Mutating a minibinder against a TusE/DsrC/DsvC family sulfur relay protein

The target is a bacterial sulfur relay protein of the TusE/DsrC/DsvC family.

Target sequence: MPTISVSNTRINVDDEGYLIDFQSWNETVARALAEREGLGELTKDRMDILQFMRDYYKRFNSFPIVQAVCKNLHQSKDCTYEQFPDPLKAWKVAGLPKPTTEVFALLRHNL

Starting minibinder sequence: QNPYIPHFLINVHALAAREDGGVVVELPLLDEDGDLHAFPVTLSAKTKKRLRRILRNGEDVEELAEILEKHVDDKDGRKRFAEIMRRLAQ

Predicted structure:
């Protein structure tokens, strides 16, 4: 089972860096994943985005588009890009599973 | 471009891929104002297979919406679902 050590925190990720145990996610795991992805501080605004994405996935077993995230958080319409210049990294840091090829294509066209 | 139709498609893909047949699940839908709605639906394995076929064969939104509307669990929900989809199609 692949594991990695980031800032002295062991996390179980797959070969592509997606968190294996969805329910193991917490703020400490999130910060370790962010460090792995080369991101800076997980501010409140960043954590709000990550938590919304996780709540959405728990409820719908699916991925939100930028418009749903930003409107619900009362942030600017481009909040995902403003907080995560590569929004695909936000998916990994939120500990979400890898989307299917078809869903990934739709997400990329609507980021 | 209407970003809410791709959002519908993303969520139909996720719904059709679920292996837990016969379980009540929620289908999210963004209305024309960008407000999020959730619709409890119950789908058999047969219905999920039909949805996957449509998704592979052109993602016909009207056909997907017609099928999903019939599986929204309550009558008022079905009306609200149909109205949202109709307005998105305009």
């Amino acid at each position: 089972m692949p594991t990695i050590s980031v800032s002295n925190t062991r996390i179980n990720v797959d070969d592509e860096g997606y968190l294996i145990d969805f329910q193991s996610w917490n703020e400490t795991v999130a910060r370790a994943l962010a460090e792995r992805e080369g991101l800076g501080e997980l501010t409140k605004d960043r954590m709000d985005i990550l938590q919304f994405m996780r709540d959405y996935y728990k409820r719908f077993n699916s991925f939100p588009i930028v418009q749903a995230v930003c409107k619900n958080l009362h942030q600017s319409k481009d909040c995902t890009y403003e907080q995560f210049p590569d929004p695909l990294k936000a998916w990994k840091v939120a500990g979400l599973p890898k989307p299917t090829t078809e869903v990934f294509a739709l997400l990329r066209h609507n980021l | 471009q209407n970003p809410y139709i791709p959002h519908f498609l993303i969520n139909v893909h996720a719904l059709a891929a679920r292996e837990d047949g016969g379980v009540v699940v929620e289908l999210p839908l963004l209305d024309e104002d960008g407000d999020l709605h959730a619709f409890p639906v119950t789908l058999s394995a047969k219905t999920k297979k039909r949805l996957r076929r449509i998704l592979r064969n052109g993602e016909d939104v009207e056909e997907l919406a017609e099928i999903l509307e019939k599986h929204v669990d309550d009558k008022d929900g079905r009306k609200r679902f149909a109205e949202i989809m109709r307005r998105l199609a305009q």

All structures and outcomes described here are computed predictions, and none comes from an experiment.

1. H13K places lysine in the binder's first helix, where His13 rests against target Glu102 and Val103. Predicted affinity falls sharply relative to the starting design, which remains the baseline, the best design so far. The variant cannot be placed reliably on the target, so its contacts are unknown. A positive charge near Glu102 looks attractive, but the long, flexible lysine may fit this spot poorly.

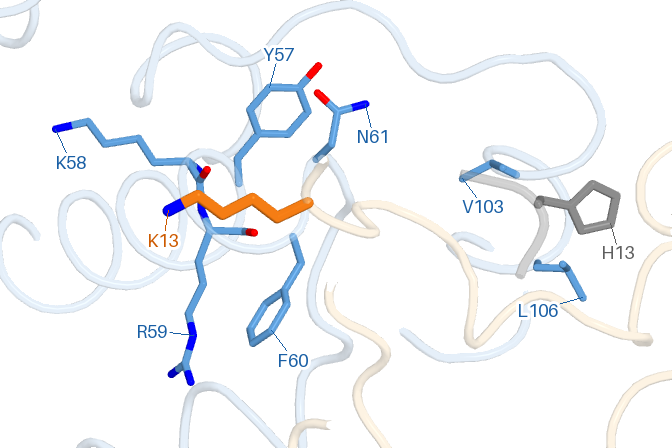
H13K laid onto the baseline pose near target Phe60, Val103 and Leu106, with the old side chain gray, the new one orange and target residues blue. These views use one predicted model apiece and draw its polar contacts as dashes; the text goes by what most predictions agree on, which may be fewer bonds.

2. Q1L changes the binder's first residue, a loop glutamine with no lasting target contact. The modelled interaction is essentially unchanged, and the mutation is not kept. Leu1 finds no steady partner either, which probably explains the indifference.

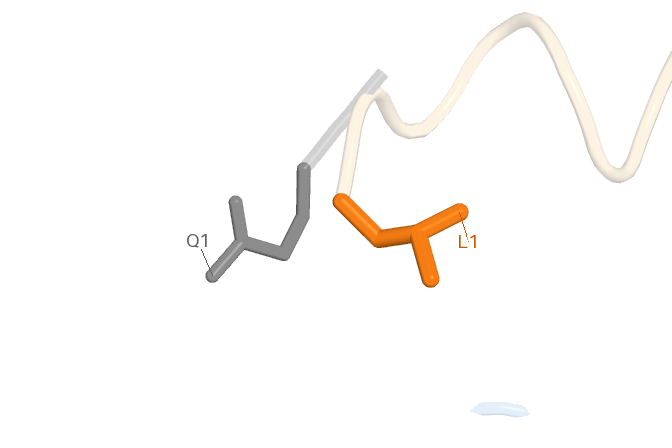
Q1L, with no target residue near enough to be drawn.

3. H7W, I10R and L36F are made together. In the first helix, His7 hydrogen-bonds to target Tyr56 and touches Ile65, while Ile10 lies against target Leu106 and Leu107; Leu36, in the second strand, meets target Tyr56. The set is predicted to destabilize the complex severely and is dropped. No dependable binding geometry emerges. Forcing a charged arginine against leucines is a plausible cause, although either enlarged aromatic side chain could also interfere.

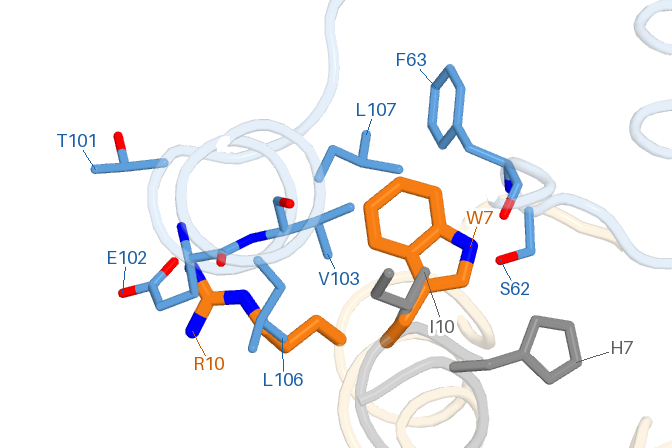
H7W and I10R superimposed on the baseline pose, with target Phe63, Val103, Leu106 and Leu107.

4. E59R reverses the charge of binder Glu59, a loop residue that only grazes target Leu106. Predicted affinity holds about level, and the baseline stands. The new arginine brushes target Glu102 and Leu106 without forming a salt bridge, suggesting that the position is too peripheral for its charge to matter much.

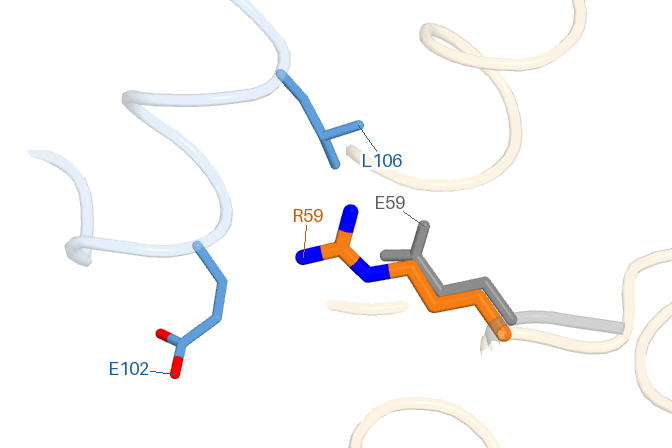
E59R beside target Glu102 and Leu106.

5. I10L exchanges binder Ile10, which contacts target Leu106 and Leu107, for its isomer. The modelled interaction gets weaker, so isoleucine stays. Leu10 keeps target Leu106 but touches Val103 in place of Leu107. Since the two side chains are similarly hydrophobic, the loss probably reflects shape: moving the branch point changes how the residue fits this nonpolar patch.

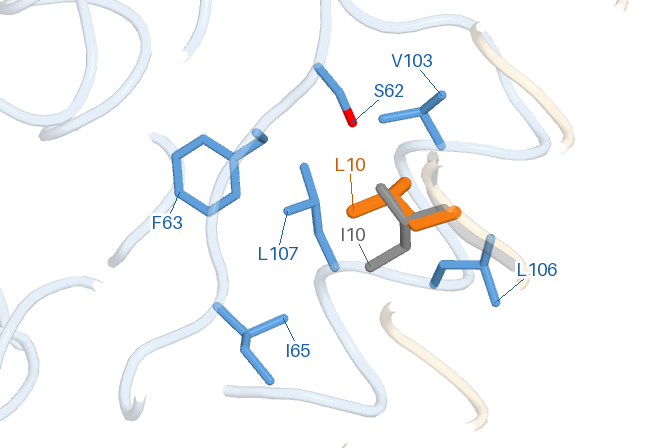
I10L among target Phe63, Ile65, Val103, Leu106 and Leu107.

6. E26A shortens Glu26 in the binder's first strand, which lies against target Arg59 and Phe60 and forms a salt bridge with the arginine. The variant is far inferior by the score and is discarded. Its position on the target becomes uncertain. Alanine has neither the charge to pair with arginine nor the reach of glutamate, so the mutation likely removes an important anchor.

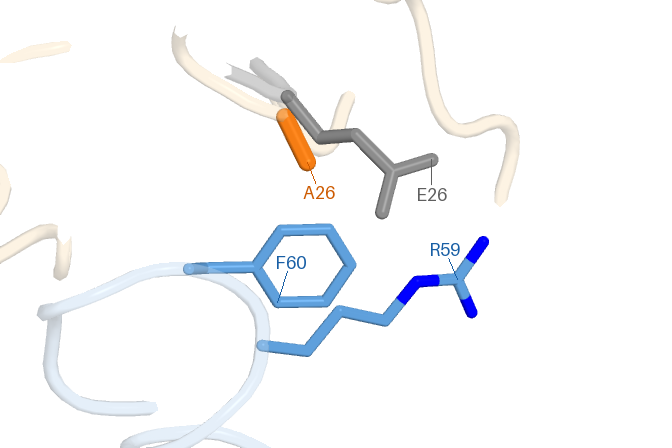
E26A laid onto the baseline pose, next to target Arg59 and Phe60.

7. P28L alters the same strand, where Pro28 nestles against target Tyr56 and Phe60. Predicted affinity falls steeply, and proline is retained. The modelled complex is too uncertain to assign new contacts. Proline's compact ring often sits well against aromatic faces, and it also restrains the backbone; leucine, though nonpolar, may fail in either role.

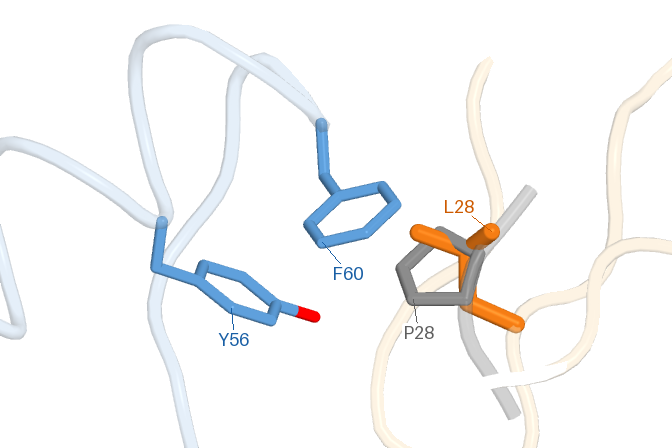
P28L with target Tyr56 and Phe60.

8. I10Q puts an amide side chain where binder Ile10 meets target Leu106 and Leu107. The modelled interaction gets much weaker, leaving the baseline in place. No trustworthy arrangement of the two proteins is found. Burying a polar group against leucines probably costs hydration without repayment, which would explain why glutamine fares worse than leucine here.

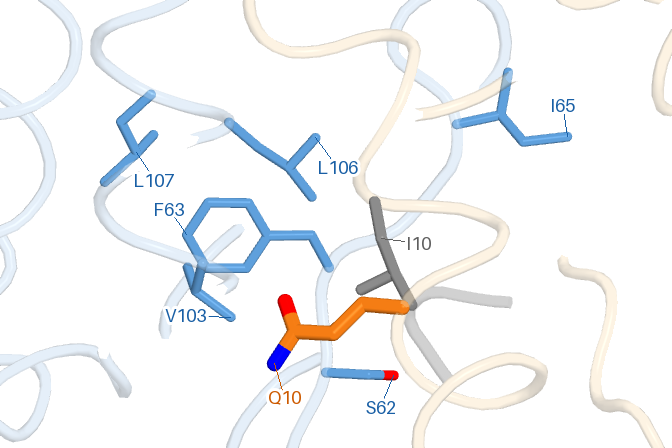
I10Q among target Phe63, Val103, Leu106 and Leu107.

9. I10V, A14L and L36E span the binder's first helix and second strand. Ile10 contacts target Leu106 and Leu107, Ala14 sits against target Ser62, and Leu36 touches target Tyr56. Together the mutations are predicted to destabilize the complex greatly, and none is kept. With no reliable structure, the cause stays open: valine may underfill its site, leucine may crowd Ser62, and glutamate may be ill suited to an aromatic neighbor.

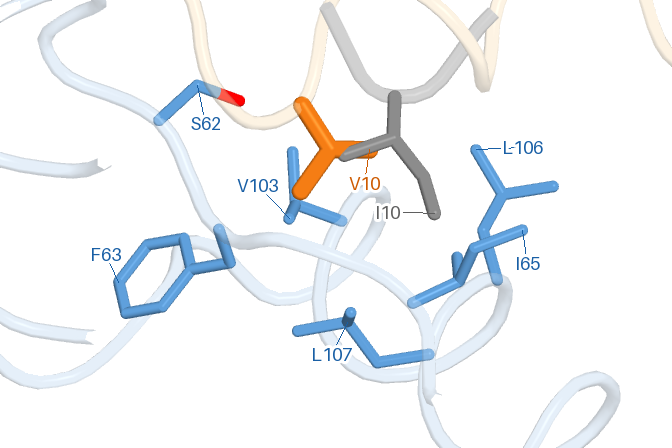
I10V superimposed on the baseline pose, near target Ser62, Val103, Leu106 and Leu107.

10. N11A, H13Q and D35N change three polar binder residues. In the first helix, Asn11 hydrogen-bonds to target Tyr56 and Ser62, and His13 touches target Glu102 and Val103; in the second strand, Asp35 forms a salt bridge with target Lys71. The variant is comparable by the score, and the baseline is retained. Ala11 only skims Ser62, Gln13 preserves the histidine's contacts, and Asn35 hydrogen-bonds to Lys71. The Asn11 hydrogen bonds and the Asp35 charge therefore seem dispensable, although gains and losses could be cancelling.

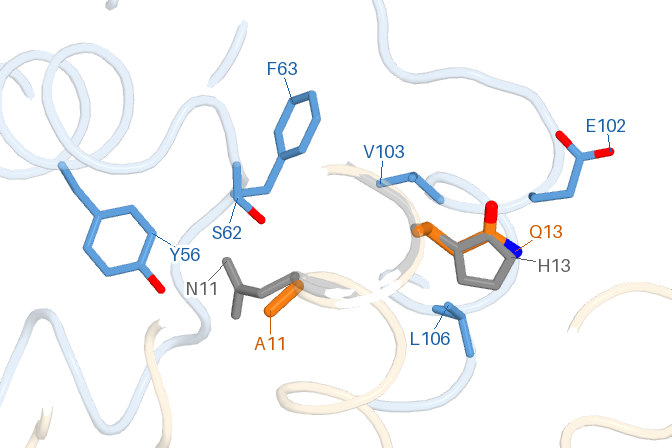
H13Q and N11A with target Tyr56, Ser62, Glu102 and Val103.

11. P3V replaces Pro3, early in the binder's first helix and in marginal contact with target Ile65, Gln67 and Asn110. Predicted affinity scarcely moves, and the mutation is set aside. Val3 settles more firmly against Ile65 and Gln67, and the contacts do not explain why this brings no benefit.

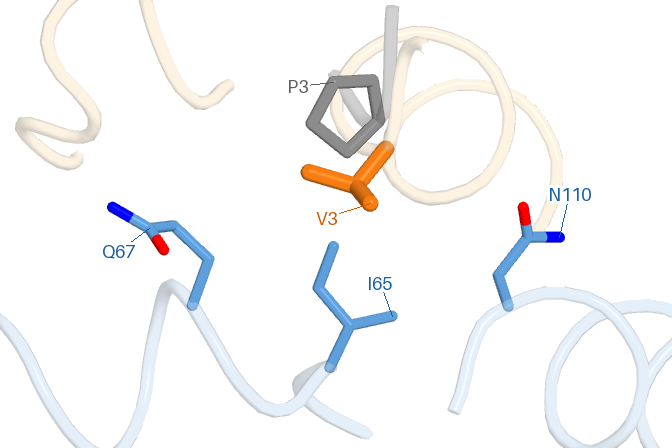
P3V near target Ile65, Gln67 and Asn110.

12. Q1L, H7Q and N57D are combined. Binder His7 hydrogen-bonds to target Tyr56 and leans on Ile65, whereas Gln1 and the second helix's Asn57 have no persistent target contact. Predicted affinity rises sharply, and all three mutations enter the baseline. Gln7 keeps the histidine's contacts, adds hydrogen bonds to the backbone of target Phe63 and Ile65, and touches Pro64. Binder Ile10 also gains target Phe63 and Val103, while Leu1 and Asp57 remain unengaged. An amide can donate and accept hydrogen bonds at once, which suits the exposed backbone of a loop. H7Q is thus the likeliest contributor, especially as Q1L alone is neutral, but no variant separates it from N57D.

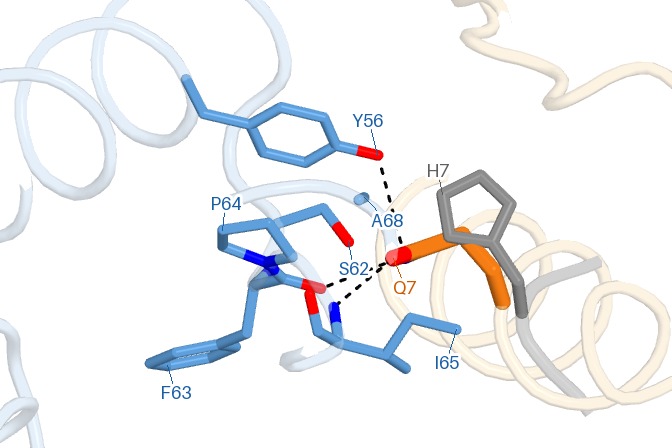
H7Q with target Tyr56, Phe63, Pro64 and Ile65.

13. N11W, R18L and G34Y are made on the new baseline. Binder Asn11 hydrogen-bonds to target Tyr56 and Ser62; Arg18, in a loop, grazes target Asn61; and Gly34, in the second strand, lightly touches target Lys71 and Asn72. The modelled interaction gets far weaker, and the set is rejected. Trp11 loses the hydrogen bonds and merely brushes target Phe60 and Ser62, Leu18 stays marginal, and Tyr34 lies against target Gln67 and Lys71. Because trial 10 tolerates the loss of those bonds, tryptophan's bulk or the loss of glycine's flexibility seems a likelier cause, though no mutation is isolated.

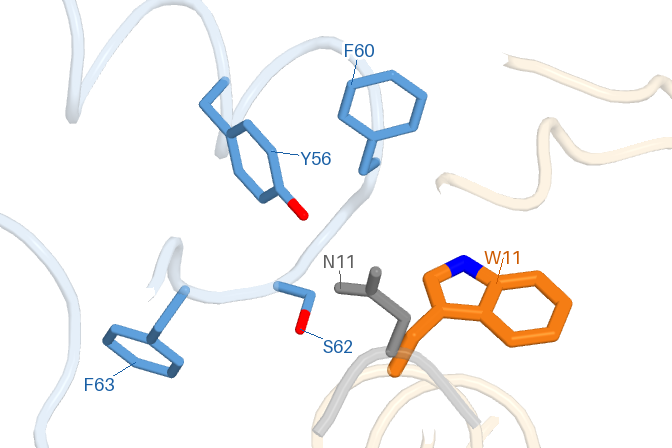
N11W beside target Tyr56, Phe60, Ser62 and Phe63.

14. R18D, P28D and E59K alter charge at three binder sites. The loop residues Arg18 and Glu59 just reach target Asn61 and Leu106, respectively, while Pro28 sits against target Tyr56 and Phe60. By the score the result is greatly inferior, and the baseline holds. No credible docking remains to inspect. P28D is the natural suspect, since it brings a carboxylate to aromatic rings at a site already sensitive to leucine, but the charge reversals may contribute.

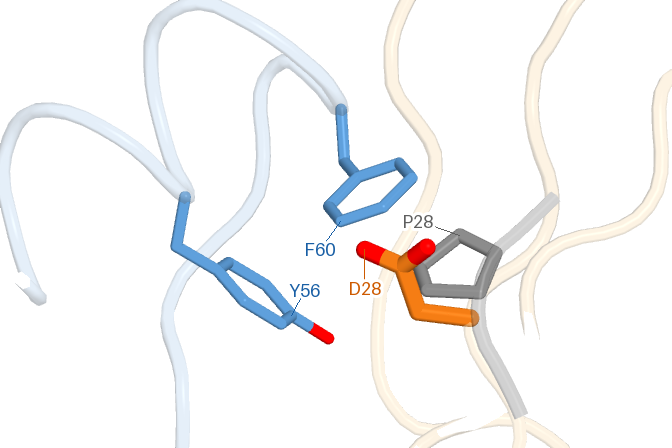
P28D laid onto the baseline pose, with target Tyr56 and Phe60.

15. P6R, Q7M and P28V affect the binder's first helix and first strand. Pro6 touches target Asn110, Gln7 hydrogen-bonds to target Tyr56 and the backbone of Phe63 and Ile65, and Pro28 meets target Tyr56 and Phe60. Predicted affinity falls a long way, and none of the three is adopted. The binder has no well-defined placement. Methionine cannot reproduce the amide's hydrogen bonds and valine may not mimic Pro28, but these effects cannot be separated from that of Arg6.

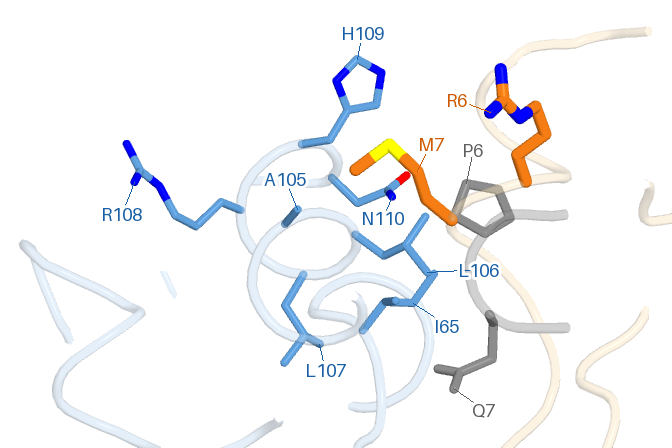
Q7M and P6R superimposed on the baseline pose, near target Ile65, Leu106 and Asn110.

16. P6V substitutes valine for binder Pro6, which rests on target Asn110. The mutation is predicted to stabilize the complex and joins the baseline. Val6 keeps Asn110 and also reaches target Leu106, although binder Ile10 loses its contact with target Val103. The added nonpolar contact may account for the gain, and restoring a backbone NH may also help the helix.

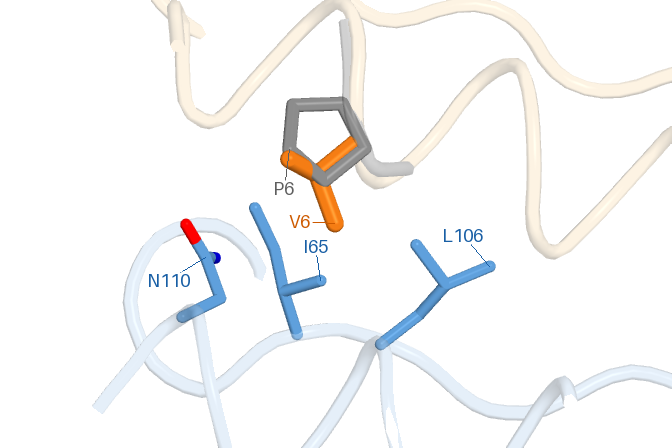
P6V with target Ile65, Leu106 and Asn110.

17. L30M changes Leu30 in the binder's first strand, which contacts target Ile65 and Ala68. The modelled interaction gets stronger, and methionine is carried forward. Met30 keeps Ala68 and trades Ile65 for target Asn72. Elsewhere, binder Leu1, Tyr4 and Val6 gain contacts with target Asn110, Ala68 and Leu111, respectively. Binder Gln7 loses its hydrogen bond to target Tyr56, Ile10 its contact with Leu107, and Asp35 its salt bridge to Lys71. The flexible, unbranched methionine may let the binder settle differently, with new packing outweighing these losses.

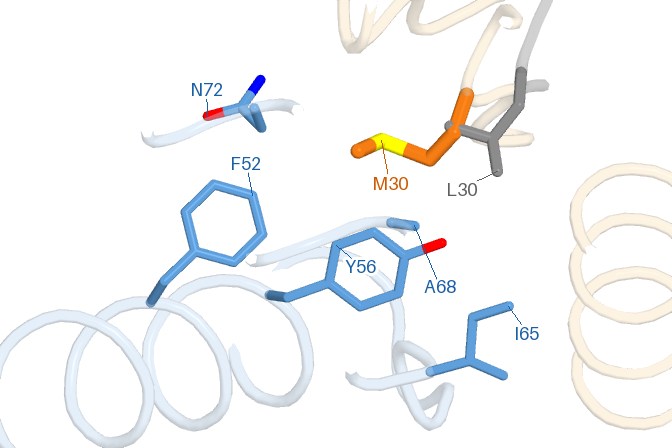
L30M among target Phe52, Tyr56, Ile65, Ala68 and Asn72.

The best design overall comes from trial 17 and carries Q1L, P6V, H7Q, L30M and N57D. Its predicted affinity is far above that of the starting design, and its interface is modelled with confidence.

Final sequence: LNPYIVQFLINVHALAAREDGGVVVELPLMDEDGDLHAFPVTLSAKTKKRLRRILRDGEDVEELAEILEKHVDDKDGRKRFAEIMRRLAQ

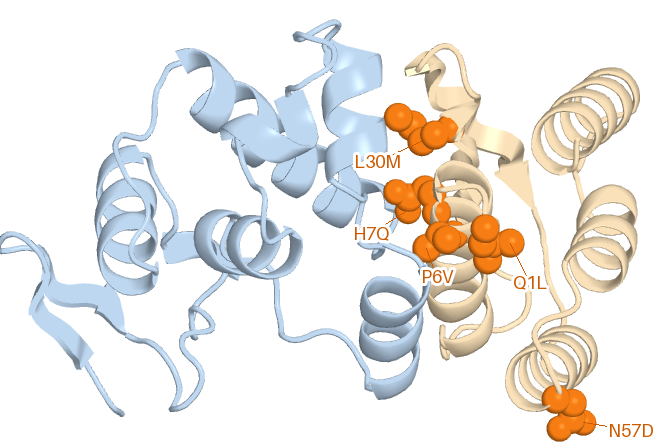
The whole final complex, with the target pale blue, the binder pale orange and the side chains that differ from the start as orange spheres.

The predictions favor a binder whose first helix combines backbone recognition with closely fitted nonpolar packing. At position 7 they point to glutamine, whose amide hydrogen-bonds to the backbone of target Phe63 and Ile65. At position 10 they favor isoleucine, which ends up against target Phe63, Val103 and Leu106. Valine is preferred to proline at position 6, where it finally meets target Asn110 and Leu111.

On the binder's first strand, the predictions favor glutamate at position 26 to pair with target Arg59, compact proline at 28 against target Tyr56 and Phe60, and methionine at 30 reaching target Ala68 and Asn72. Binder Leu36 and Ala38 also cover the aromatic patch, though neither is tested alone. Binder positions 1, 3 and 59 appear indifferent to the single mutations tried, and Ala11, Gln13 and Asn35 are tolerated as a group.

The changes to avoid, by these predictions, are glutamine or even leucine at binder position 10, lysine at 13, alanine at 26 and leucine at 28. Bulky residues at 7, 11, 14 and 34, and charges facing the target's nonpolar patches, also deserve caution, but that evidence comes only from combined mutations.